Client: The target is an acyl-CoA synthetase from Acetobacter, possibly just one domain of it.

Target sequence: MPHLFRTLGLFCATITATPALAQDTPPATSAQMYTGSMAGGQGTLKLVQTGDETFAEVSVVGDTCAGSAEGAAARHGTTWVVTTDPEYNGQSCRITFRMGAHGVIGSEEQNCAPYHNGACAFTHAQLARTAQ

Starting antibody Fv: VH: DVQLQESGPSLVKPSQTLSLTCSVTGDSVEIRYWSWIRKFPGNRLEYMGYVNILDQAYYNPSLKSRISITRDTSKNQYYLDLNSVTTEDTATYYCANLKKGYWGQGTLVTVSA VL: DIVLTQSPATLSVTPGNSVSLSCRASQSVDNRLHWYQQKSHESPRLLIKAANQLESGIPSRFSGSGSGTDFTLSINSVETEDFGMYFCQQTDLFTSTFGGGTKLEIK

Modelled complex:
């Protein structure tokens, strides 16, 4: 099987001009943002999908505390799971968001203490979807 | 392959703003943390700050009043602005993603009258 | 601010011998301590993260140990490509600091 693919006899008549910046990396194809509350403050979950990968940022901001974590996001049924790279003791911070019809209706975390301080944590999320 | 490239002036006068650009290829600025680090003469490294995918920036407290880190996802670039520079800001400036281990080659900026 | 003090400032070694580089933090950083190498005319390269996690592609002769305030980078059987600067770095939630570095040079 030396030849991988057959030559197609179909010519594409339409050329879409691509901005020069898009030639360097694939652009993000979609983003979704959820805002509301988490333990200790105002919470945000942003999901960005490029190709088959989804990446997330999780943020919480309180009066005297804060937290921030980023990582790969995976959908499992009615949950989104955000997992950081294994940075501490070979372990990842994992944040599980339970999804309802209108946004995030709960969350839990594992190994996430290095990613927040004070009363802030990524738990107890109640987040509504906001406009993209 | 991921590549980061710093660009900007190599000479800046005291009291002016130092402005640098990091151009990223092979990865998306929109989906990562992006940092600026500088190395002074004498090999001392200083972490300057970073910007996340929410456009929230976090700065070294020693620089907080003078520094701004921003990004432009449509150009796949992020930026450093350092205001009111003095000769003590002379350093090699690096853009980096520290979690992935990506570093630019560095650009020497000299602050001199 | 958390201050990282690296010692010695300069370490001269004959290739084939083993060395240890010290990093001491002014307060506990738990395991949030990372090690970098910077060779002449190169950018820093991450060797060890989280005190003892060897990065992919880094030779197994490198290892890290410690927690809290006292950390060690060890190089078993130093090779000629290992000469250069070594920095420790701590990460706090929103910022970071670097140690002053150790220069590893040929004896």

Where is the site?

Consultant: Numbering sequentially along each chain, the heavy chain mainly meets target strands carrying K46, V48, F55, E57 and E70, while the light chain reaches around Y88 and Y115. All structures and outcomes here come from computation, not measurement.

Client: The first round makes heavy-chain R32→H and Y33→R. The old residues lie against target F55 and E70, respectively. What happens?

Consultant: The modelled interface improves greatly, so this becomes the parent sequence. H32 stays against F55, while R33 forms salt bridges with target E57 and E70 and a hydrogen bond to S68. Giving these acidic residues a polar partner probably helps, though the changes are not separated.

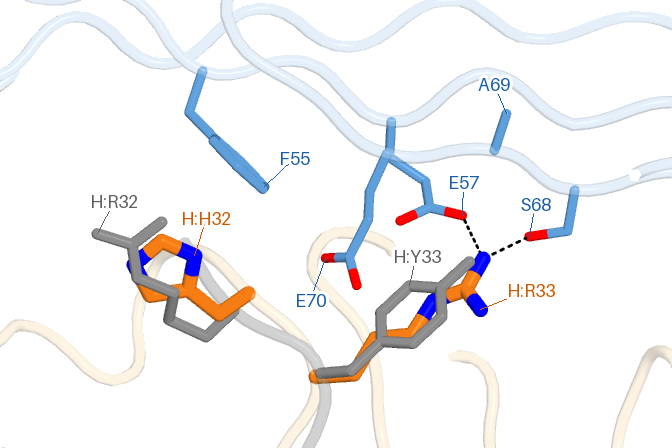
Heavy-chain Y33→R and R32→H near target F55, E57, S68 and E70, with old side chains gray, new ones orange and target residues blue. These views use one predicted model apiece and draw its polar contacts as dashes; a bond that most other predictions lack is treated as absent in the text.

Client: What about heavy-chain I31→P with Q56→D? I31 rests on target V48 and F55, and Q56 grazes S59.

Consultant: The pair scores far below the parent. P31 keeps F55 but loses V48, D56 finds no lasting partner, and heavy-chain H32 leaves F55. Proline may cover this hydrophobic patch poorly or distort the loop, but the aspartate could also contribute.

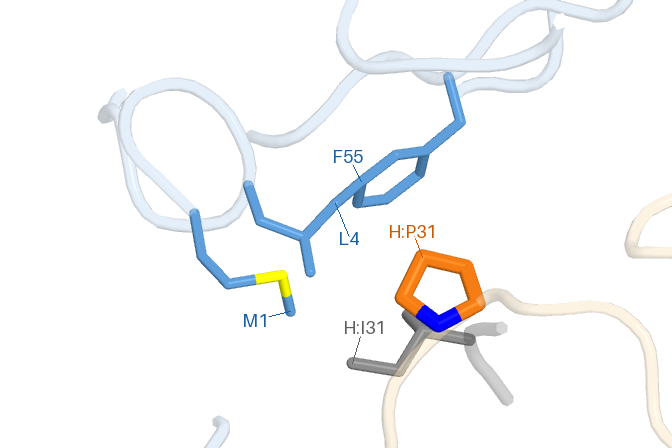
Heavy-chain I31→P with target M1, L4 and F55, the old binder overlaid on the new pose.

Client: Next come heavy-chain E30→D and light-chain L93→T. E30 touches and hydrogen-bonds to target T29, while L93 sits against Y115 and H116.

Consultant: Together they are predicted to be very damaging. D30 retains the hydrogen bond with less packing, and T93 has no consistent contact. Both side chains are shorter, and losing leucine's cover of the two rings is a plausible cause.

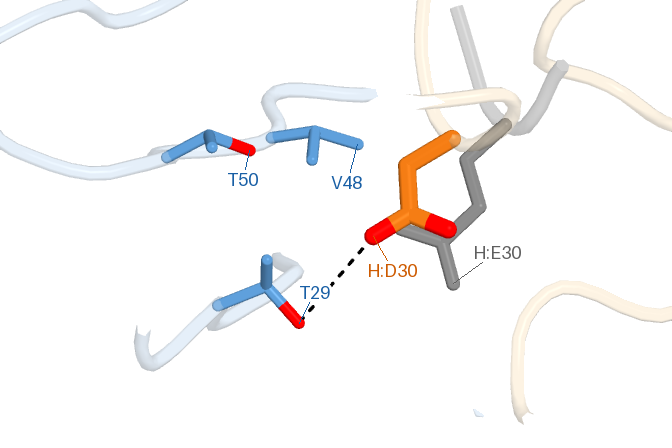
Heavy-chain E30→D beside target T29, V48 and T50.

Client: And heavy-chain H32→R, restoring the original, with light-chain A50→D? H32 contacts target F55, and A50 contacts Y88.

Consultant: This ranks higher, and both changes enter the parent sequence. R32 only brushes target F55 and E70, as D50 does E87 and Y88. Light-chain K49 gains a hydrogen bond to the backbone of target P86. That may help, but neither change can be credited alone.

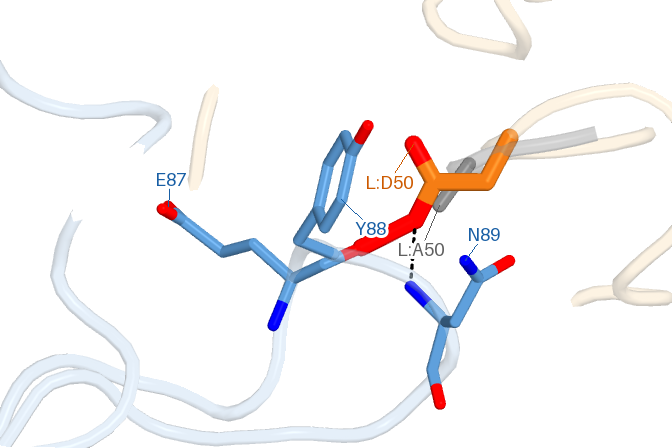
Light-chain A50→D beside target E87, Y88 and N89.

Client: Heavy-chain L54 nestles against target T44, K46 and E57. How does L54→F fare?

Consultant: The modelled interface deteriorates sharply. F54 keeps those neighbors and adds target L45, but light-chain R32 and K49 lose their hydrogen bonds to the backbone of target P114 and P86. The bulkier ring may nudge the antibody enough to disturb distant contacts.

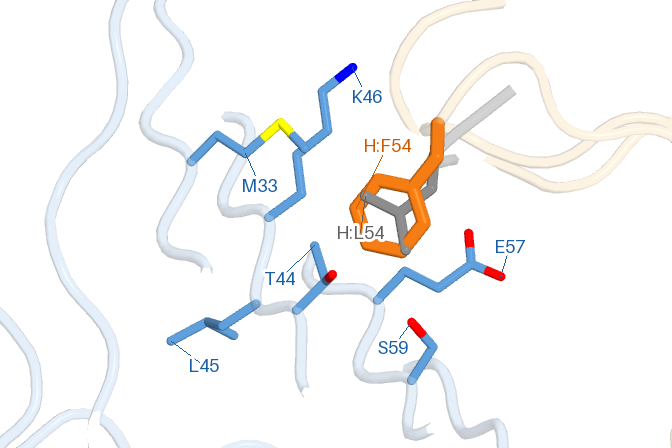
Heavy-chain L54→F among target T44, L45, K46 and E57.

Client: What of light-chain N31→L? The asparagine only skims target Y88 and N89.

Consultant: It is predicted to be tolerated, with no gain, so the parent stays. Leucine skims the same residues, and light-chain R32 loses contact with target P114. Position 31 seems too peripheral for its polarity to matter much.

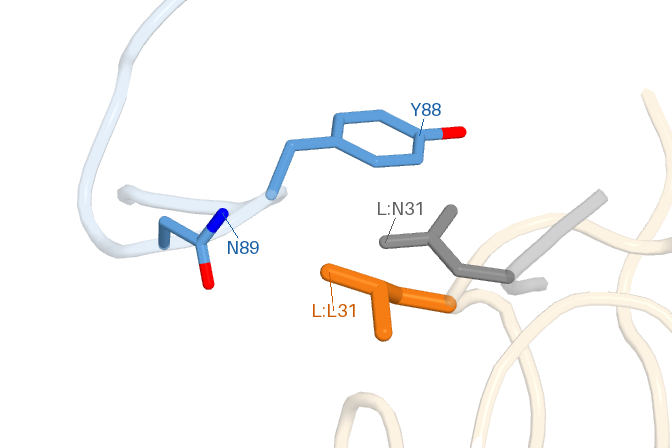
Light-chain N31→L near target Y88 and N89.

Client: Heavy-chain S28 has no regular partner on the target. What does S28→Y do?

Consultant: It ranks about level and is not kept. Tyrosine reaches target T50, while light-chain K49 loses its bond to target P86. The gain and loss may offset each other.

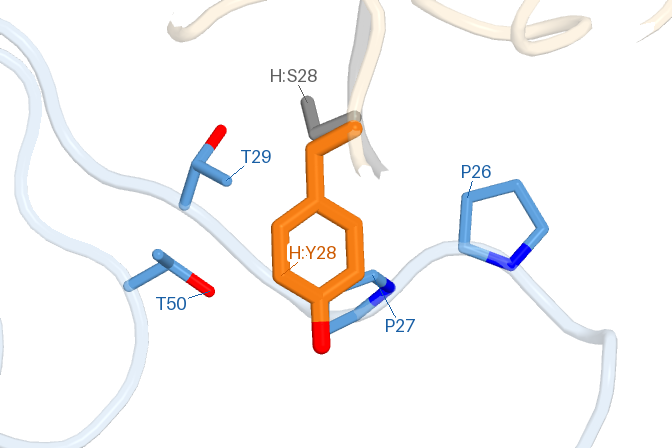
Heavy-chain S28→Y with target P26, P27, T29 and T50.

Client: Now heavy-chain R33→S. The arginine has a salt bridge to target E57, a hydrogen bond to S68 and contact with E70.

Consultant: This is predicted to be advantageous, and S33 joins the parent sequence. It hydrogen-bonds to target E70 through both backbone and side chain, and heavy-chain Q56 gains a bond to target S59. Positive charge is evidently unnecessary here. Arginine and serine can both bond to E70, where tyrosine merely leans on it, and the smaller serine may allow a closer fit.

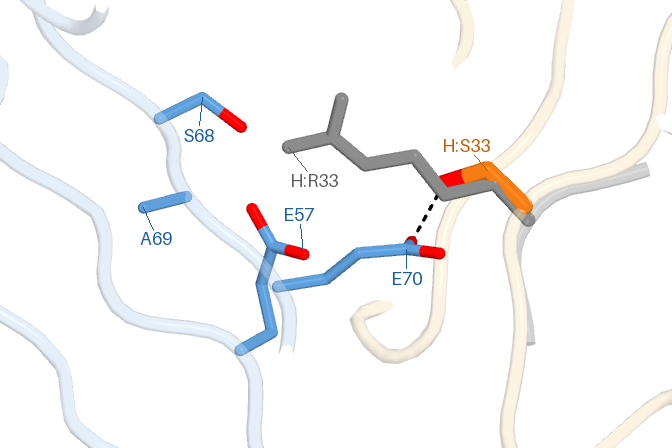
Heavy-chain R33→S near target E57, S68, A69 and E70.

Client: How about heavy-chain Y50→W with L54→Y? Y50 lightly touches target S68, and L54 meets T44, K46 and E57.

Consultant: The variant ranks much lower. It cannot be placed reliably on the target, so its contacts offer no explanation. Crowding is plausible, since both side chains grow and phenylalanine at 54 also fares poorly.

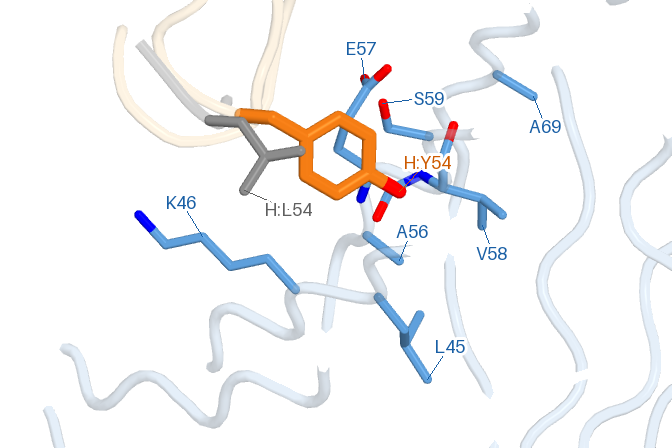
Heavy-chain L54→Y with target K46, E57 and S59, the variant overlaid on the earlier design's pose.

Client: Take heavy-chain L54→V with light-chain N31→T. L54 has those same neighbors, and N31 now hydrogen-bonds to target N89.

Consultant: The modelled interface deteriorates markedly, and the antibody shifts. V54 leaves target T44 for V48, F55 and A56, taking over heavy-chain I53's backbone bond to K46. T31 makes no lasting contact. Valine's shorter, branched shape may displace the loop, though the threonine is not ruled out.

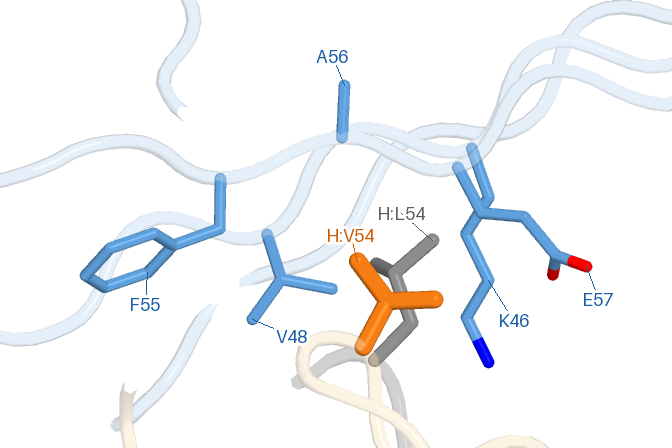
Heavy-chain L54→V with target K46, V48, F55 and E57, the old binder overlaid on the new pose.

Client: What about heavy-chain I31→V with light-chain N31→L? They start against target V48 and F55, and bonded to N89, respectively.

Consultant: The pair scores about the same as the parent, which is retained. V31 covers both hydrophobic residues, and L31 just grazes N89. A slightly smaller aliphatic side chain apparently suffices on that patch.

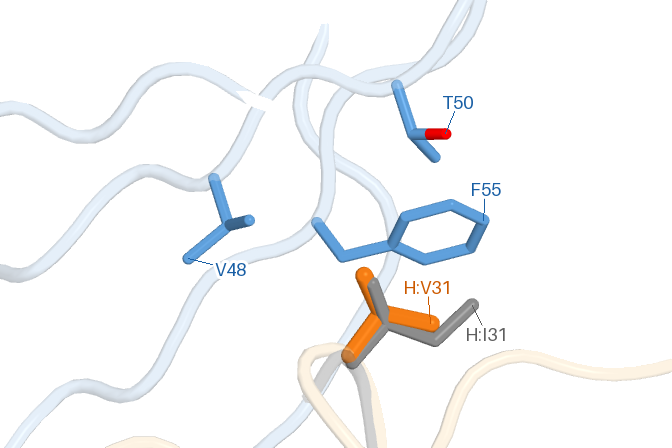
Heavy-chain I31→V beside target V48, T50 and F55.

Client: Then heavy-chain L54→I with light-chain F94→V? L54 contacts target T44, K46 and E57, while F94 lies along A66, G67 and S68.

Consultant: The predicted damage is large, and the antibody moves. I54 slides toward target V48 and F55, as valine does there, and V94 hardly reaches A66. Branching next to the backbone may suit position 54 poorly, and losing the ring at 94 could add to the cost.

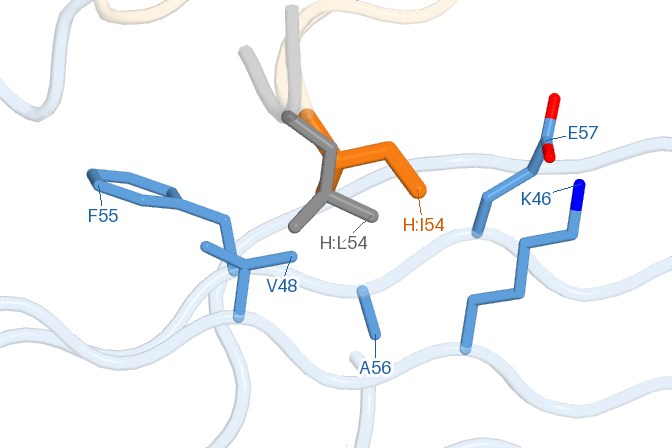
Heavy-chain L54→I with target K46, V48, F55 and E57, the old binder overlaid on the new pose.

Client: Heavy-chain I53 touches target A56 and E57, with a backbone hydrogen bond to K46. What comes of I53→L?

Consultant: The modelled interface is essentially unchanged, and isoleucine stays. Leucine preserves those contacts and adds target E70. The swap probably matters little because the size is the same and the bond uses the backbone.

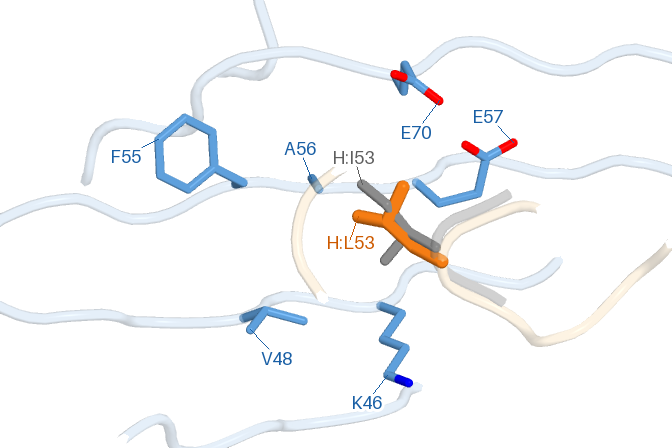
Heavy-chain I53→L among target K46, A56, E57 and E70.

Client: And light-chain Q53→L with F94→N? Q53 has no consistent target contact, and F94 covers target A66 to S68.

Consultant: This scores far below the parent. The antibody shifts, and neither new residue holds a contact. Losing F94 is the likelier cause, since a flat ring can lie along small residues and exposed backbone, but it is not changed alone.

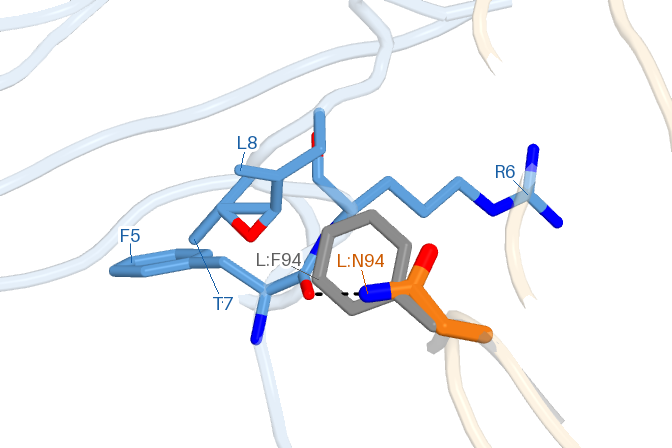
Light-chain F94→N with target F5, R6, T7 and L8, the old binder overlaid on the new pose.

Client: What does light-chain N31→D do, given the asparagine's hydrogen bond to target N89?

Consultant: It is predicted to be tolerated, without benefit, and is not adopted. Aspartate barely reaches N89, suggesting that the bond contributes little.

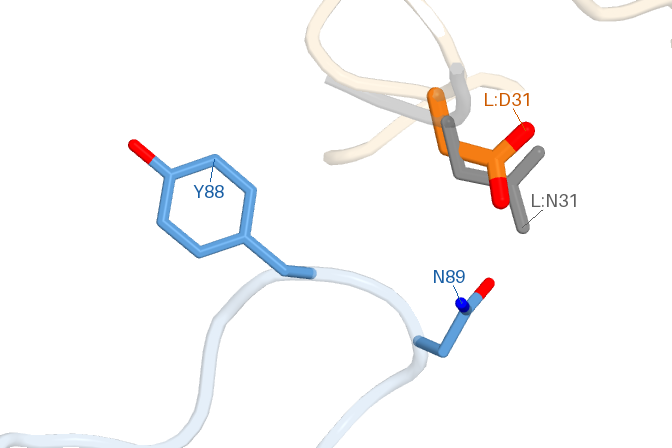
Light-chain N31→D near target Y88 and N89.

Client: And light-chain N31→S, starting from that same bond to target N89?

Consultant: It ranks alongside the parent, which stands. Serine keeps the hydrogen bond, yet leucine and aspartate do about as well without it, so the position appears permissive.

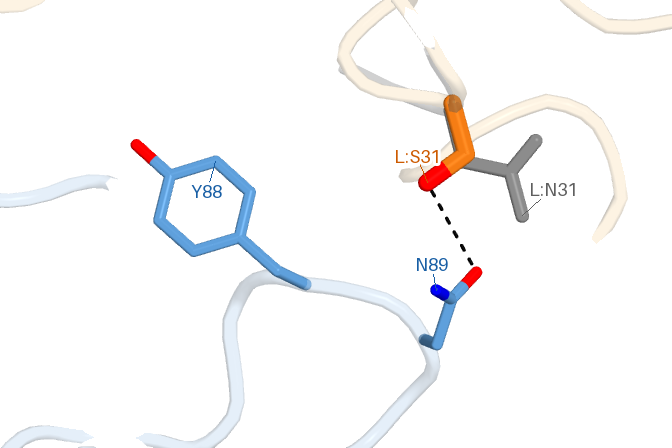
Light-chain N31→S near target Y88 and N89.

Client: Which design comes out best overall?

Consultant: The parent sequence from round eight, which ranks far higher than the start and has a confidently predicted interface. Its net changes are heavy-chain Y33→S and light-chain A50→D, and in its final model D50 hydrogen-bonds to the backbone of target Y88.

Final sequence: VH: DVQLQESGPSLVKPSQTLSLTCSVTGDSVEIRSWSWIRKFPGNRLEYMGYVNILDQAYYNPSLKSRISITRDTSKNQYYLDLNSVTTEDTATYYCANLKKGYWGQGTLVTVSA VL: DIVLTQSPATLSVTPGNSVSLSCRASQSVDNRLHWYQQKSHESPRLLIKDANQLESGIPSRFSGSGSGTDFTLSINSVETEDFGMYFCQQTDLFTSTFGGGTKLEIK

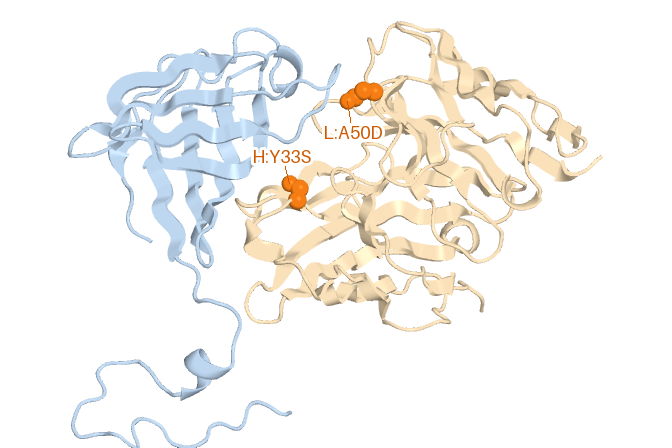
The whole final complex, with the target pale blue, the binder pale orange and side chains differing from the start as orange spheres.

Client: So what does this target want from a binder?

Consultant: On the heavy chain, the predictions favor a small hydrogen-bonding residue at 33 facing target E70, and leucine at 54 against T44, K46 and E57. They accept isoleucine or valine at 31, over target V48 and F55, and isoleucine or leucine at 53. Heavy-chain N52 bonds to target E57, and K99 and K100 pair with target E87 and D85, though these three are never varied.

On the light chain, they favor keeping L93 against target Y115 and H116, the F94 ring along A66 to S68, and D50 by Y88, while position 31 accepts varied chemistry.

They argue against phenylalanine at heavy-chain 54. On evidence from paired changes only, they also discourage tyrosine, valine or isoleucine there, proline at heavy-chain 31, and smaller side chains at light-chain 93 and 94.